Target, a bacterial site-specific integrase: MATASRYSLNKNKYLLAPEQERLRKILTDFQDKDPRNCLIMWVALRTGARAQEVLNLQKADLNSYDESIFIRGLKNSNDREIPIHSDIFARLHRFAEQQSGTKLFDISYNRLYQVWEMYRPVPKKFHSLRHTFAIELYQKTKDLRLVQVALGHRNIANTMVYADYVYSQQELRKLIL

Starting minibinder and first template: MSEEERIQREIDEAIDRYFEGREFKSEEEVEAFRERLGGPSLQEVLLRELFPEYLEEYRRRRR

A model of the two together, with the target as the first chain:
Amino acid sequence: MATASRYSLNKNKYLLAPEQERLRKILTDFQDKDPRNCLIMWVALRTGARAQEVLNLQKADLNSYDESIFIRGLKNSNDREIPIHSDIFARLHRFAEQQSGTKLFDISYNRLYQVWEMYRPVPKKFHSLRHTFAIELYQKTKDLRLVQVALGHRNIANTMVYADYVYSQQELRKLIL
Amino acid sequence: MSEEERIQREIDEAIDRYFEGREFKSEEEVEAFRERLGGPSLQEVLLRELFPEYLEEYRRRRR
């Protein structure tokens, strides 16, 4: 029976701060050697996009004016546009110019699983990158509606799991009192 | 072919060799195969085969 508390399971489903630092260091070290695969990981980490959403990206989805990525939602998700740090966007834009077709990342889902095995800092699923994005965004903004929009959630109930992990008693005292 | 395209192809070939050309349906299958395989990480294999000048730094960081 899968009765573990949501708090307990979610801790194993996202990257802790040291694990995030380890991933960023790995990607920084390899991004000049293996730009395609490292950019896939950067995009997932920085946008919270699902694996299939990342693999569906097209070169035209890059918005150079805003330095943002347009993410087309899957069947149960909304489209959204997520801004990206300038240095990562510049790398992504240069990579896109080198691709001959319309797809940004022309790899299979099978290859994505193999690439994640290569780069992951800990034995957590690729989807942990999305949870990490959501948790960090909620912790920074305390705005669950913003997180809902950024993740493309049509039902706020799916987003509410991230609210449960942010409020300490000290924070509650600040907010209530 | 550009240098970038050649390196990308070599990386894909190294990944294929490491996973013995298998197709996986899930992350769990990749994990299970990797655990049975043992030995050095794919990162270490990739550095050894394609970027040996960075291998010593990689090993130093993994300690």

All structures and all gains or losses in binding described here are computed predictions, and none has been checked by experiment.

## Variant 1: F19V/S26A/L47Q

Binder F19 rests against target Q114, S26 grazes target Y113, and L47 lies on target F30. Predicted affinity decreases sharply. The variant cannot be placed reliably, so its contacts are unknown, but shrinking one hydrophobic side chain and making another polar may weaken separate parts of the interface.

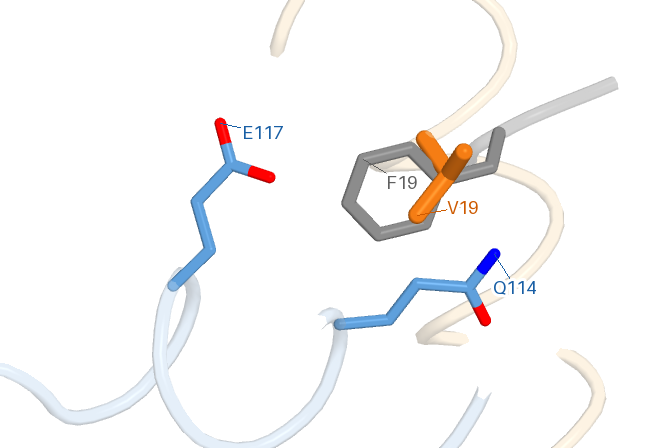
F19V beside target Q114 and E117, with the old side chain gray, the new one orange and target residues blue. In every panel, a dashed line is a polar contact in that particular model; a bond that most other predictions lack is treated as absent in the text.

## Variant 2: E4N/D16E/F51L

In the template, E4 brushes target Q98, D16 forms a salt bridge with target R111, and F51 leans on target K33. The result is a large decrease in predicted affinity. E16 keeps the bridge and L51 touches target F30 and K33, so the local contacts explain little. Elsewhere, binder D12 and E31 lose packing against target R111 and R120, respectively, which may contribute.

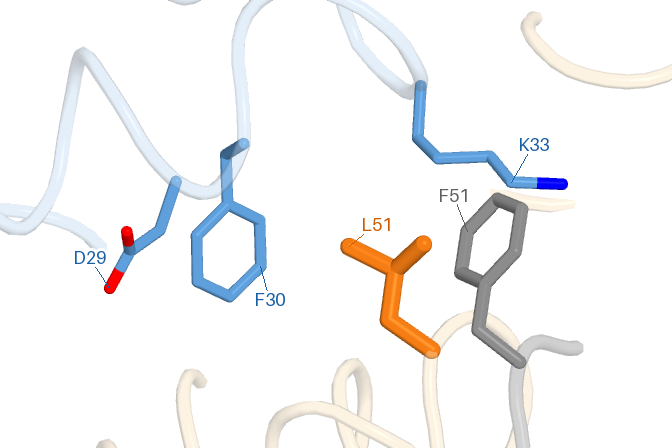
F51L with target D29, F30 and K33.

## Variant 3: E20Q/E23R/R61E

Binder E20 has no stable target contact, and E23 only skims target N110. R61, in helix 4, pairs with target D29 but lies near the like charge of target K25. Predicted affinity is essentially unchanged, and the template stays. E61 merely grazes target K25, so losing the salt bridge may be offset by relief from repulsion.

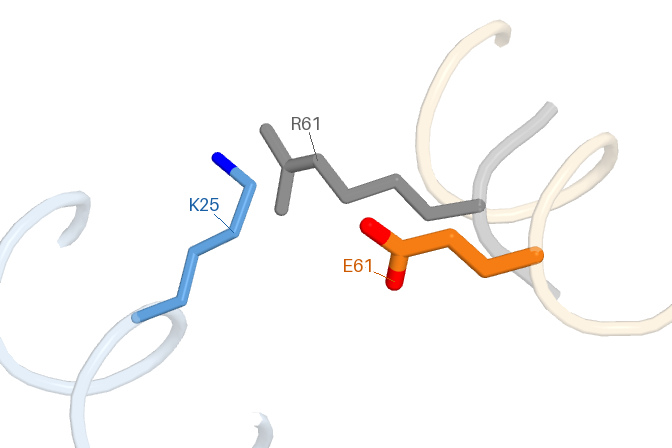
R61E near target K25, with the old binder overlaid on the new pose.

## Variant 4: F19L/F24S/S26V

Binder F19 and F24 both contact target Q114, the F24 backbone hydrogen-bonds to target N110, and S26 lightly touches target Y113. These mutations greatly decrease predicted affinity. No dependable pose emerges. Removing both rings plausibly takes away support for the loop after helix 1 as well as contact surface.

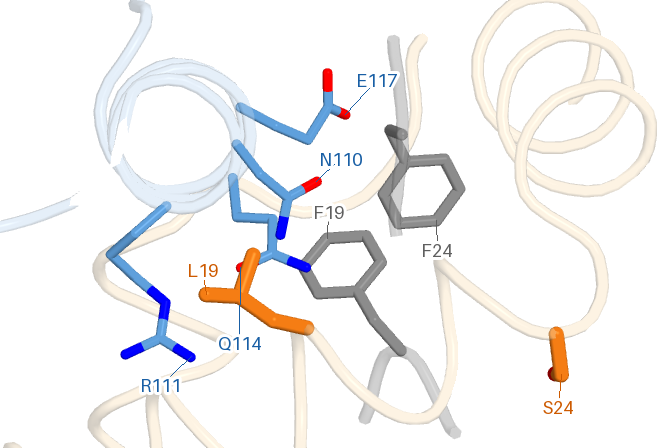
F19L/F24S overlaid on the template's pose, with target N110, R111, Q114 and E117.

## Variant 5: F24L/F51L/Y54F

Binder F24 sits at target N110 and Q114, while F51 and Y54 lie against target K33. Predicted affinity decreases steeply. L24 keeps the backbone hydrogen bond but leaves target Q114, L51 shifts to target F30, and F54 has no lasting contact. Lost packing at target Q114 and K33 is a likely cause.

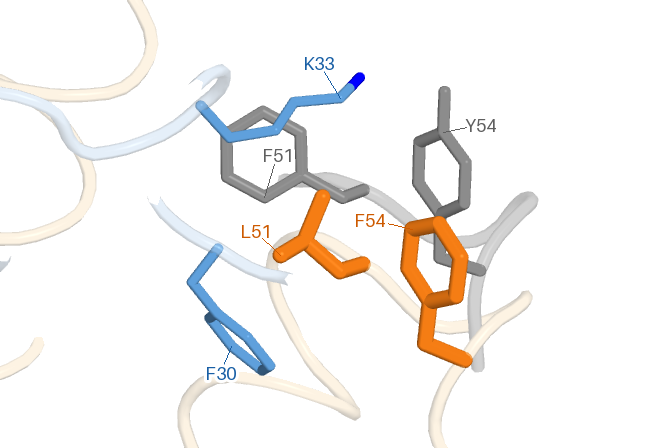
F51L/Y54F with target F30 and K33.

## Variant 6: I7W/V30W/F51D

Target K33 is touched lightly by binder I7 and more fully by F51, and binder V30 fits against target Y113 and E117. A large decrease in predicted affinity follows. W7 settles on target K33, but D51 hardly reaches it and binder Y54 loses its packing there. W30 retains only target E117. Excess bulk at position 30 and the missing ring at 51 may both cost.

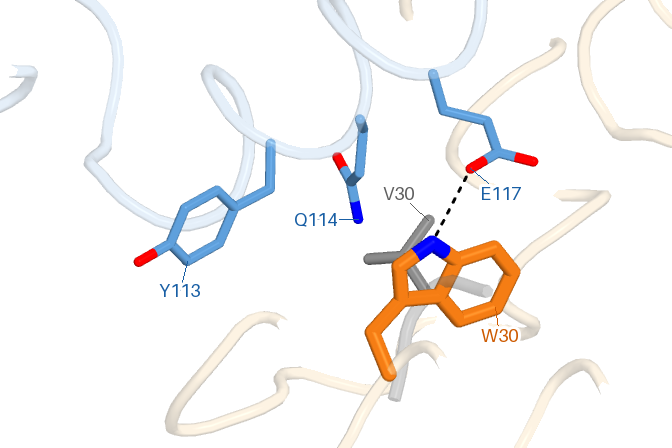
V30W with target Y113, Q114 and E117.

## Variant 7: F19T/E23Q/Y54E

Binder F19 meets target Q114, E23 grazes target N110, and Y54 rests on target K33. Predicted affinity decreases markedly. E54 gains a salt bridge to target K33, but T19 scarcely reaches target Q114 and binder E31 loses its bridge to target K125. The new charge pair apparently cannot cover these losses.

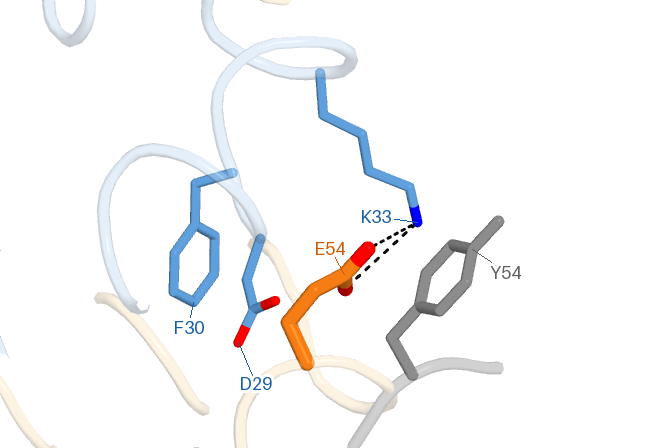
Y54E with target D29, F30 and K33.

## Variant 8: F24Y/E27I/R34Q

Binder E27 lies among target Y113, K125 and F126, hydrogen-bonding to the backbone of the last. Binder F24 contacts target N110 and Q114, and R34 contacts target E117. For this variant, predicted affinity decreases heavily, and the pose is uncertain. An isoleucine side chain cannot accept the hydrogen bond that E27 makes, which is one possible reason.

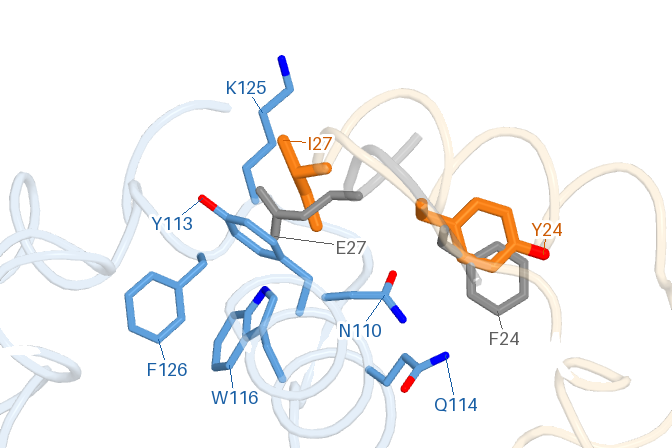
F24Y/E27I with target N110, Y113, Q114, K125 and F126.

## Variant 9: R22D/V30A/L42A

Binder R22 skims target N110 and Q114, V30 sits on target Y113 and E117, and L42 touches target M118. Predicted affinity decreases. The backbone bond to target N110 passes from binder F24 to D22, A30 loses steady contact, and A42 moves to target E117. The alanines probably fill the interface less well.

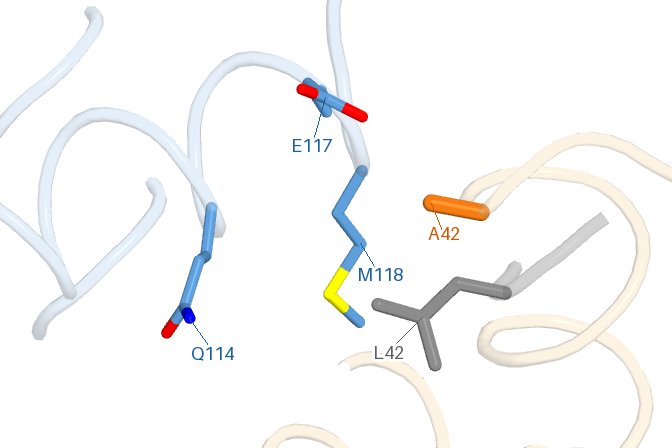
L42A with target Q114, E117 and M118.

## Variant 10: I15E/S26L/Y54D

Binder I15 lies along target R111 and Q114, S26 brushes target Y113, and Y54 meets target K33. There is a steep decrease in predicted affinity, with no trustworthy pose. Carboxylates are costly to strip of water and may be poor substitutes for these packing side chains.

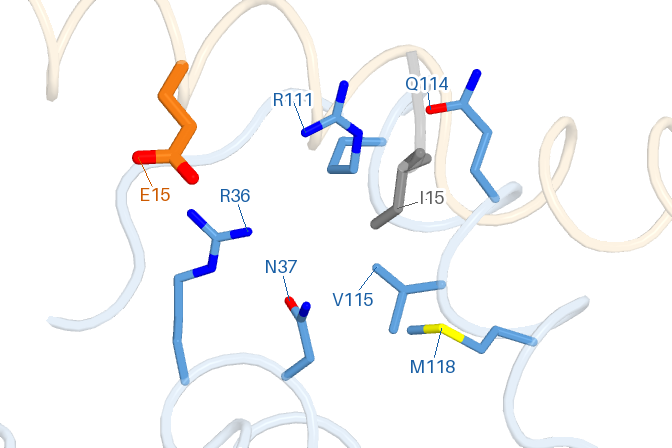
I15E overlaid on the template's pose, near target R111, Q114, V115 and M118.

## Variant 11: I15Q/V30F/R62E

In the template, I15 contacts target R111 and Q114, V30 contacts target Y113 and E117, and R62 has no steady partner. Predicted affinity decreases strongly. Q15 adds hydrogen bonds to target R111 and Q114, and F30 also reaches target Q114, but binder E28 and E31 loosen their hold around target R120 and K125. The bulky ring may displace helix 2, and the new bonds may not repay burying an amide.

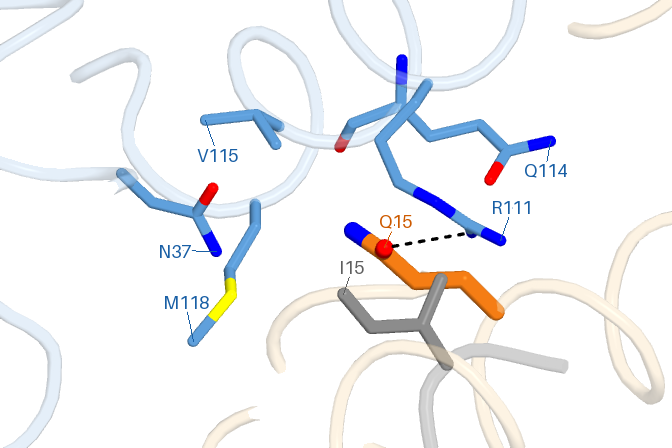
I15Q with target N37, R111, Q114, V115 and M118.

## Variant 12: E5Q/I7R/R61Q

Binder E5 has no stable contact, I7 grazes target K33, and R61 bridges to target D29 beside target K25. Predicted affinity increases greatly, and this variant becomes the template.

R7 lies along target K33 and hydrogen-bonds to the backbone of target D32 and K33. Q5 brushes target Q98, and Q61 disengages. Binder I15, Y18 and F19 now meet target M118, while Q43 leaves it. Arginine's long reach and hydrogen-bond donors suit exposed carbonyls at a helix end, making R7 a plausible contributor, although its effect is not isolated.

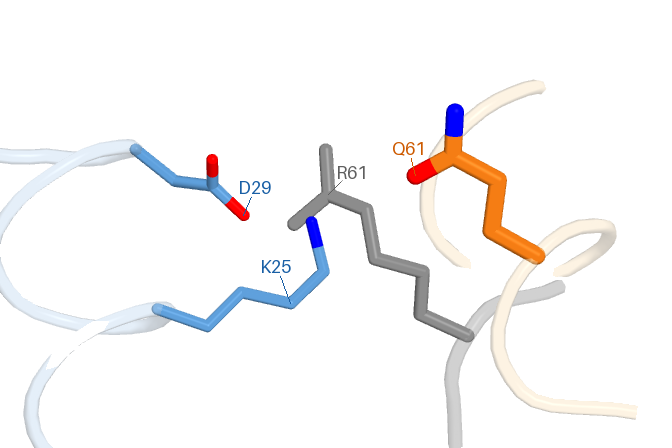
R61Q with target K25 and D29.

## Variant 13: R7L/I11V/E31I

Binder R7 bonds to the backbone of target D32 and K33, I11 touches target D34, and E31 forms salt bridges with target R120 and K125. The mutations sharply decrease predicted affinity. V11 keeps its contact, but L7 and I31 only graze their former partners, and helix 1 leaves target M118. The lost polar interactions probably explain much of this.

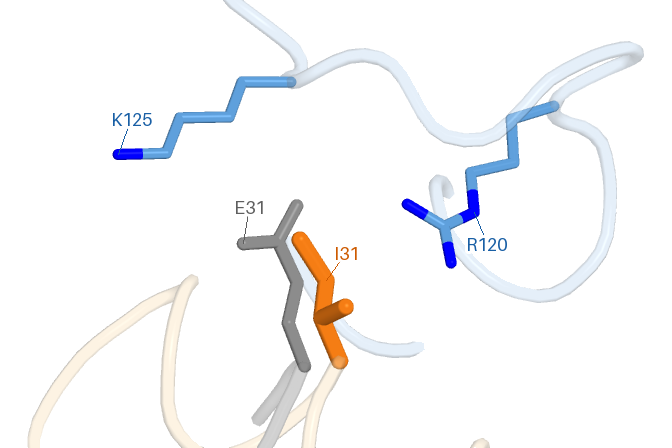
E31I with target R120 and K125.

## Variant 14: F19W/R34D/F51M

Binder F19 sits against target Q114 and M118, R34 pairs with target E117, and F51 rests on target K33. Predicted affinity decreases by a wide margin. Without a reliable pose the reasons are tentative: D34 could repel target E117, and W19 may not fit.

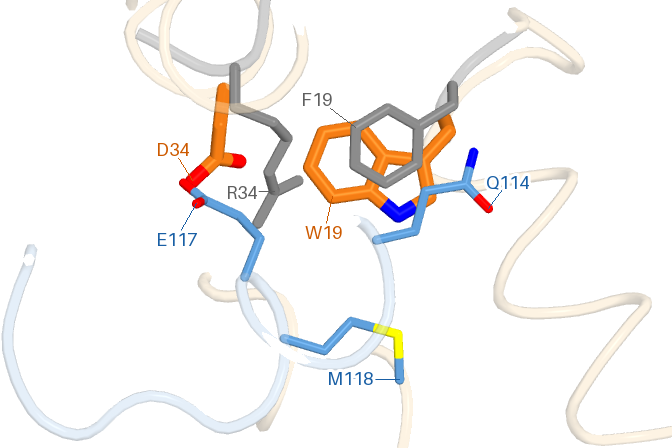
F19W/R34D with target Q114, E117 and M118.

## Variant 15: E4A/D12E/Q43M

Binder E4 skims target P35 and Q98, and D12 bridges to target R36 and R111. Binder Q43 contacts target I26, F30 and Y119, bonding to the backbone of the last. Predicted affinity holds about level, so the template is kept. E12 preserves the salt bridges, while M43 trades the hydrogen bond for contact with target M118, perhaps an even exchange.

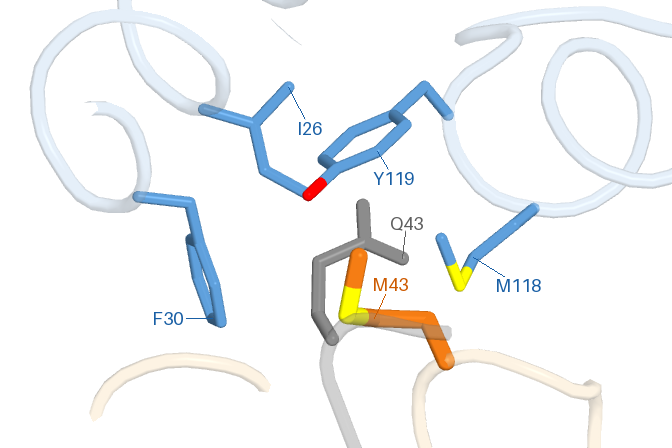
Q43M with target I26, F30, M118 and Y119.

## Variant 16: D16E/E27F/E28I

Binder D16 pairs with target R111, E27 bonds to the backbone of target F126, and E28 pairs with target K125. Predicted affinity shows a large decrease. E16 keeps its bridge, F27 touches target Y113, W116 and F126 without the hydrogen bond, and I28 disengages. Helix 1 also loses target M118. The region around target K125 seems to favor acidic partners over extra hydrophobic surface.

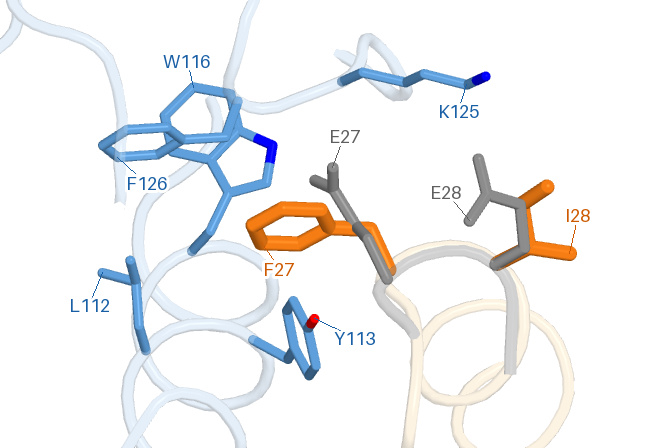
E27F/E28I with target Y113, W116, K125 and F126.

## Variant 17: F24M/S41Q/Y58V

The backbone of binder F24 bonds to target N110, S41 brushes target M118, and Y58 lies on target F30. Here predicted affinity decreases sharply. M24 keeps the bond, but Q41 and V58 have no steady contacts, and binder Y18 and F19 leave target M118. The removed rings may support both the interface and the binder's fold.

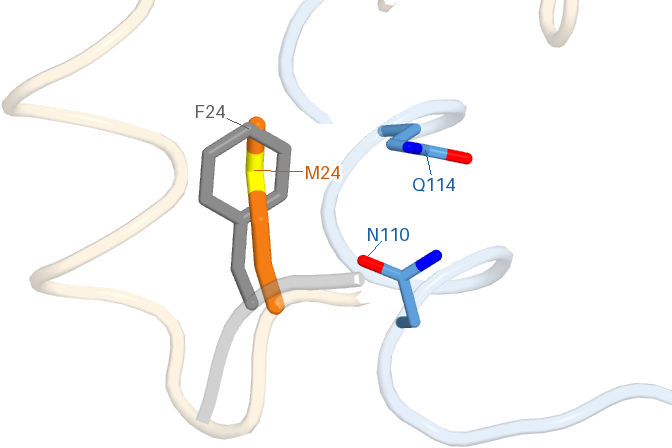
F24M with target N110 and Q114.

## Variant 18: E10A/Q43M/L46V

Binder E10 has no lasting contact. In helix 3, Q43 meets target I26, F30 and Y119, and L46 meets target F30 and D34. Predicted affinity increases, and all three mutations pass into the template.

M43 rests on target M118 and Y119, binder V46 and I11 also reach target M118, and A10 stays uninvolved. Better hydrophobic enclosure of that target methionine is a likely reason. Q43M also appears in the neutral variant 15, so it cannot be credited alone.

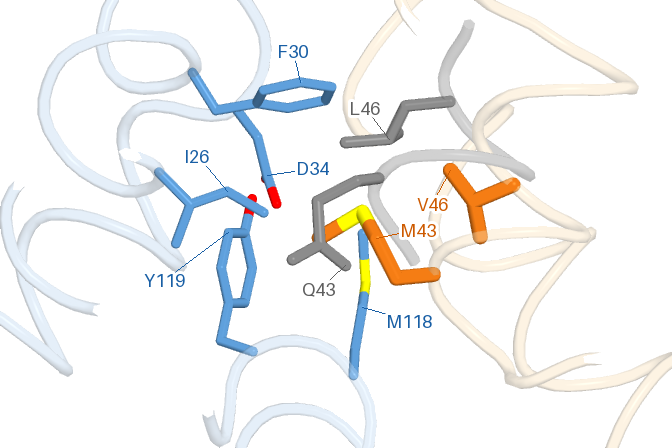
Q43M/L46V with target I26, F30, D34, M118 and Y119.

## Variant 19: E4P/F19I/E27D

Binder E4 touches target P35, F19 lies on target Q114 and E117, and E27 engages target Y113, K125 and F126. Predicted affinity decreases greatly, leaving the template as it is. All three new residues make only glancing contact, and D27 loses the backbone bond to target F126. Aspartate may be too short despite its matching charge, and proline may disturb helix 1.

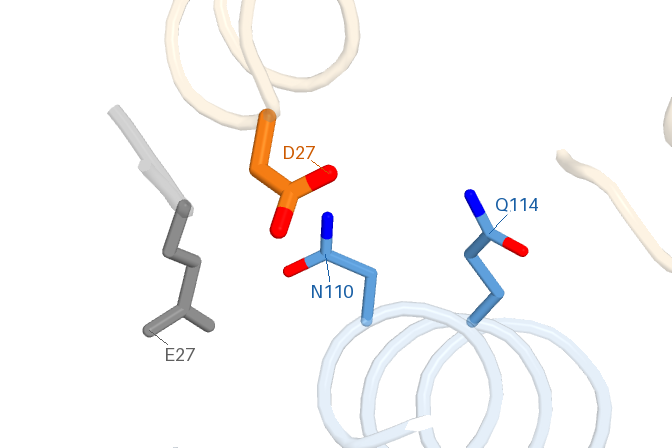
E27D near target N110 and Q114, with the old binder overlaid on the new pose.

## Final design

The best design is variant 18, which carries E5Q/I7R/E10A/Q43M/L46V/R61Q. Its predicted affinity is far above that of the start, and its interface is modelled with confidence.

Final sequence: MSEEQRRQRAIDEAIDRYFEGREFKSEEEVEAFRERLGGPSLMEVVLRELFPEYLEEYRRQRR

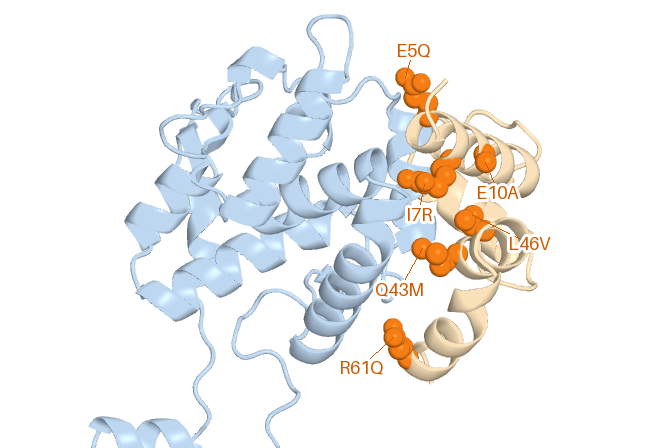
The final complex, with the target pale blue, the binder pale orange and side chains that differ from the start as orange spheres.

## What this target wants

Because mutations come in groups, preferences at single positions are inferences. The predictions favor an arginine at binder position 7 to reach the backbone of target D32 and K33, and acidic residues at 12 and 16 facing the patch of target R36 and R111. On helix 2, they favor glutamates at 27, 28 and 31 for target R120, K125 and the F126 backbone, a compact valine at 30, and an arginine at 34 opposite target E117.

For packing, they favor hydrophobic side chains at binder 11, 15, 42, 43 and 46 around target M118. Phenylalanines suit binder 19 and 24, near target Q114 and N110, while binder L47, F51 and Y54 cover target F30 and K33.

The predictions argue against replacing these aromatic residues, making position 15 polar, resizing V30, shortening E27, or exchanging the contacting glutamates of helix 2 for hydrophobic residues.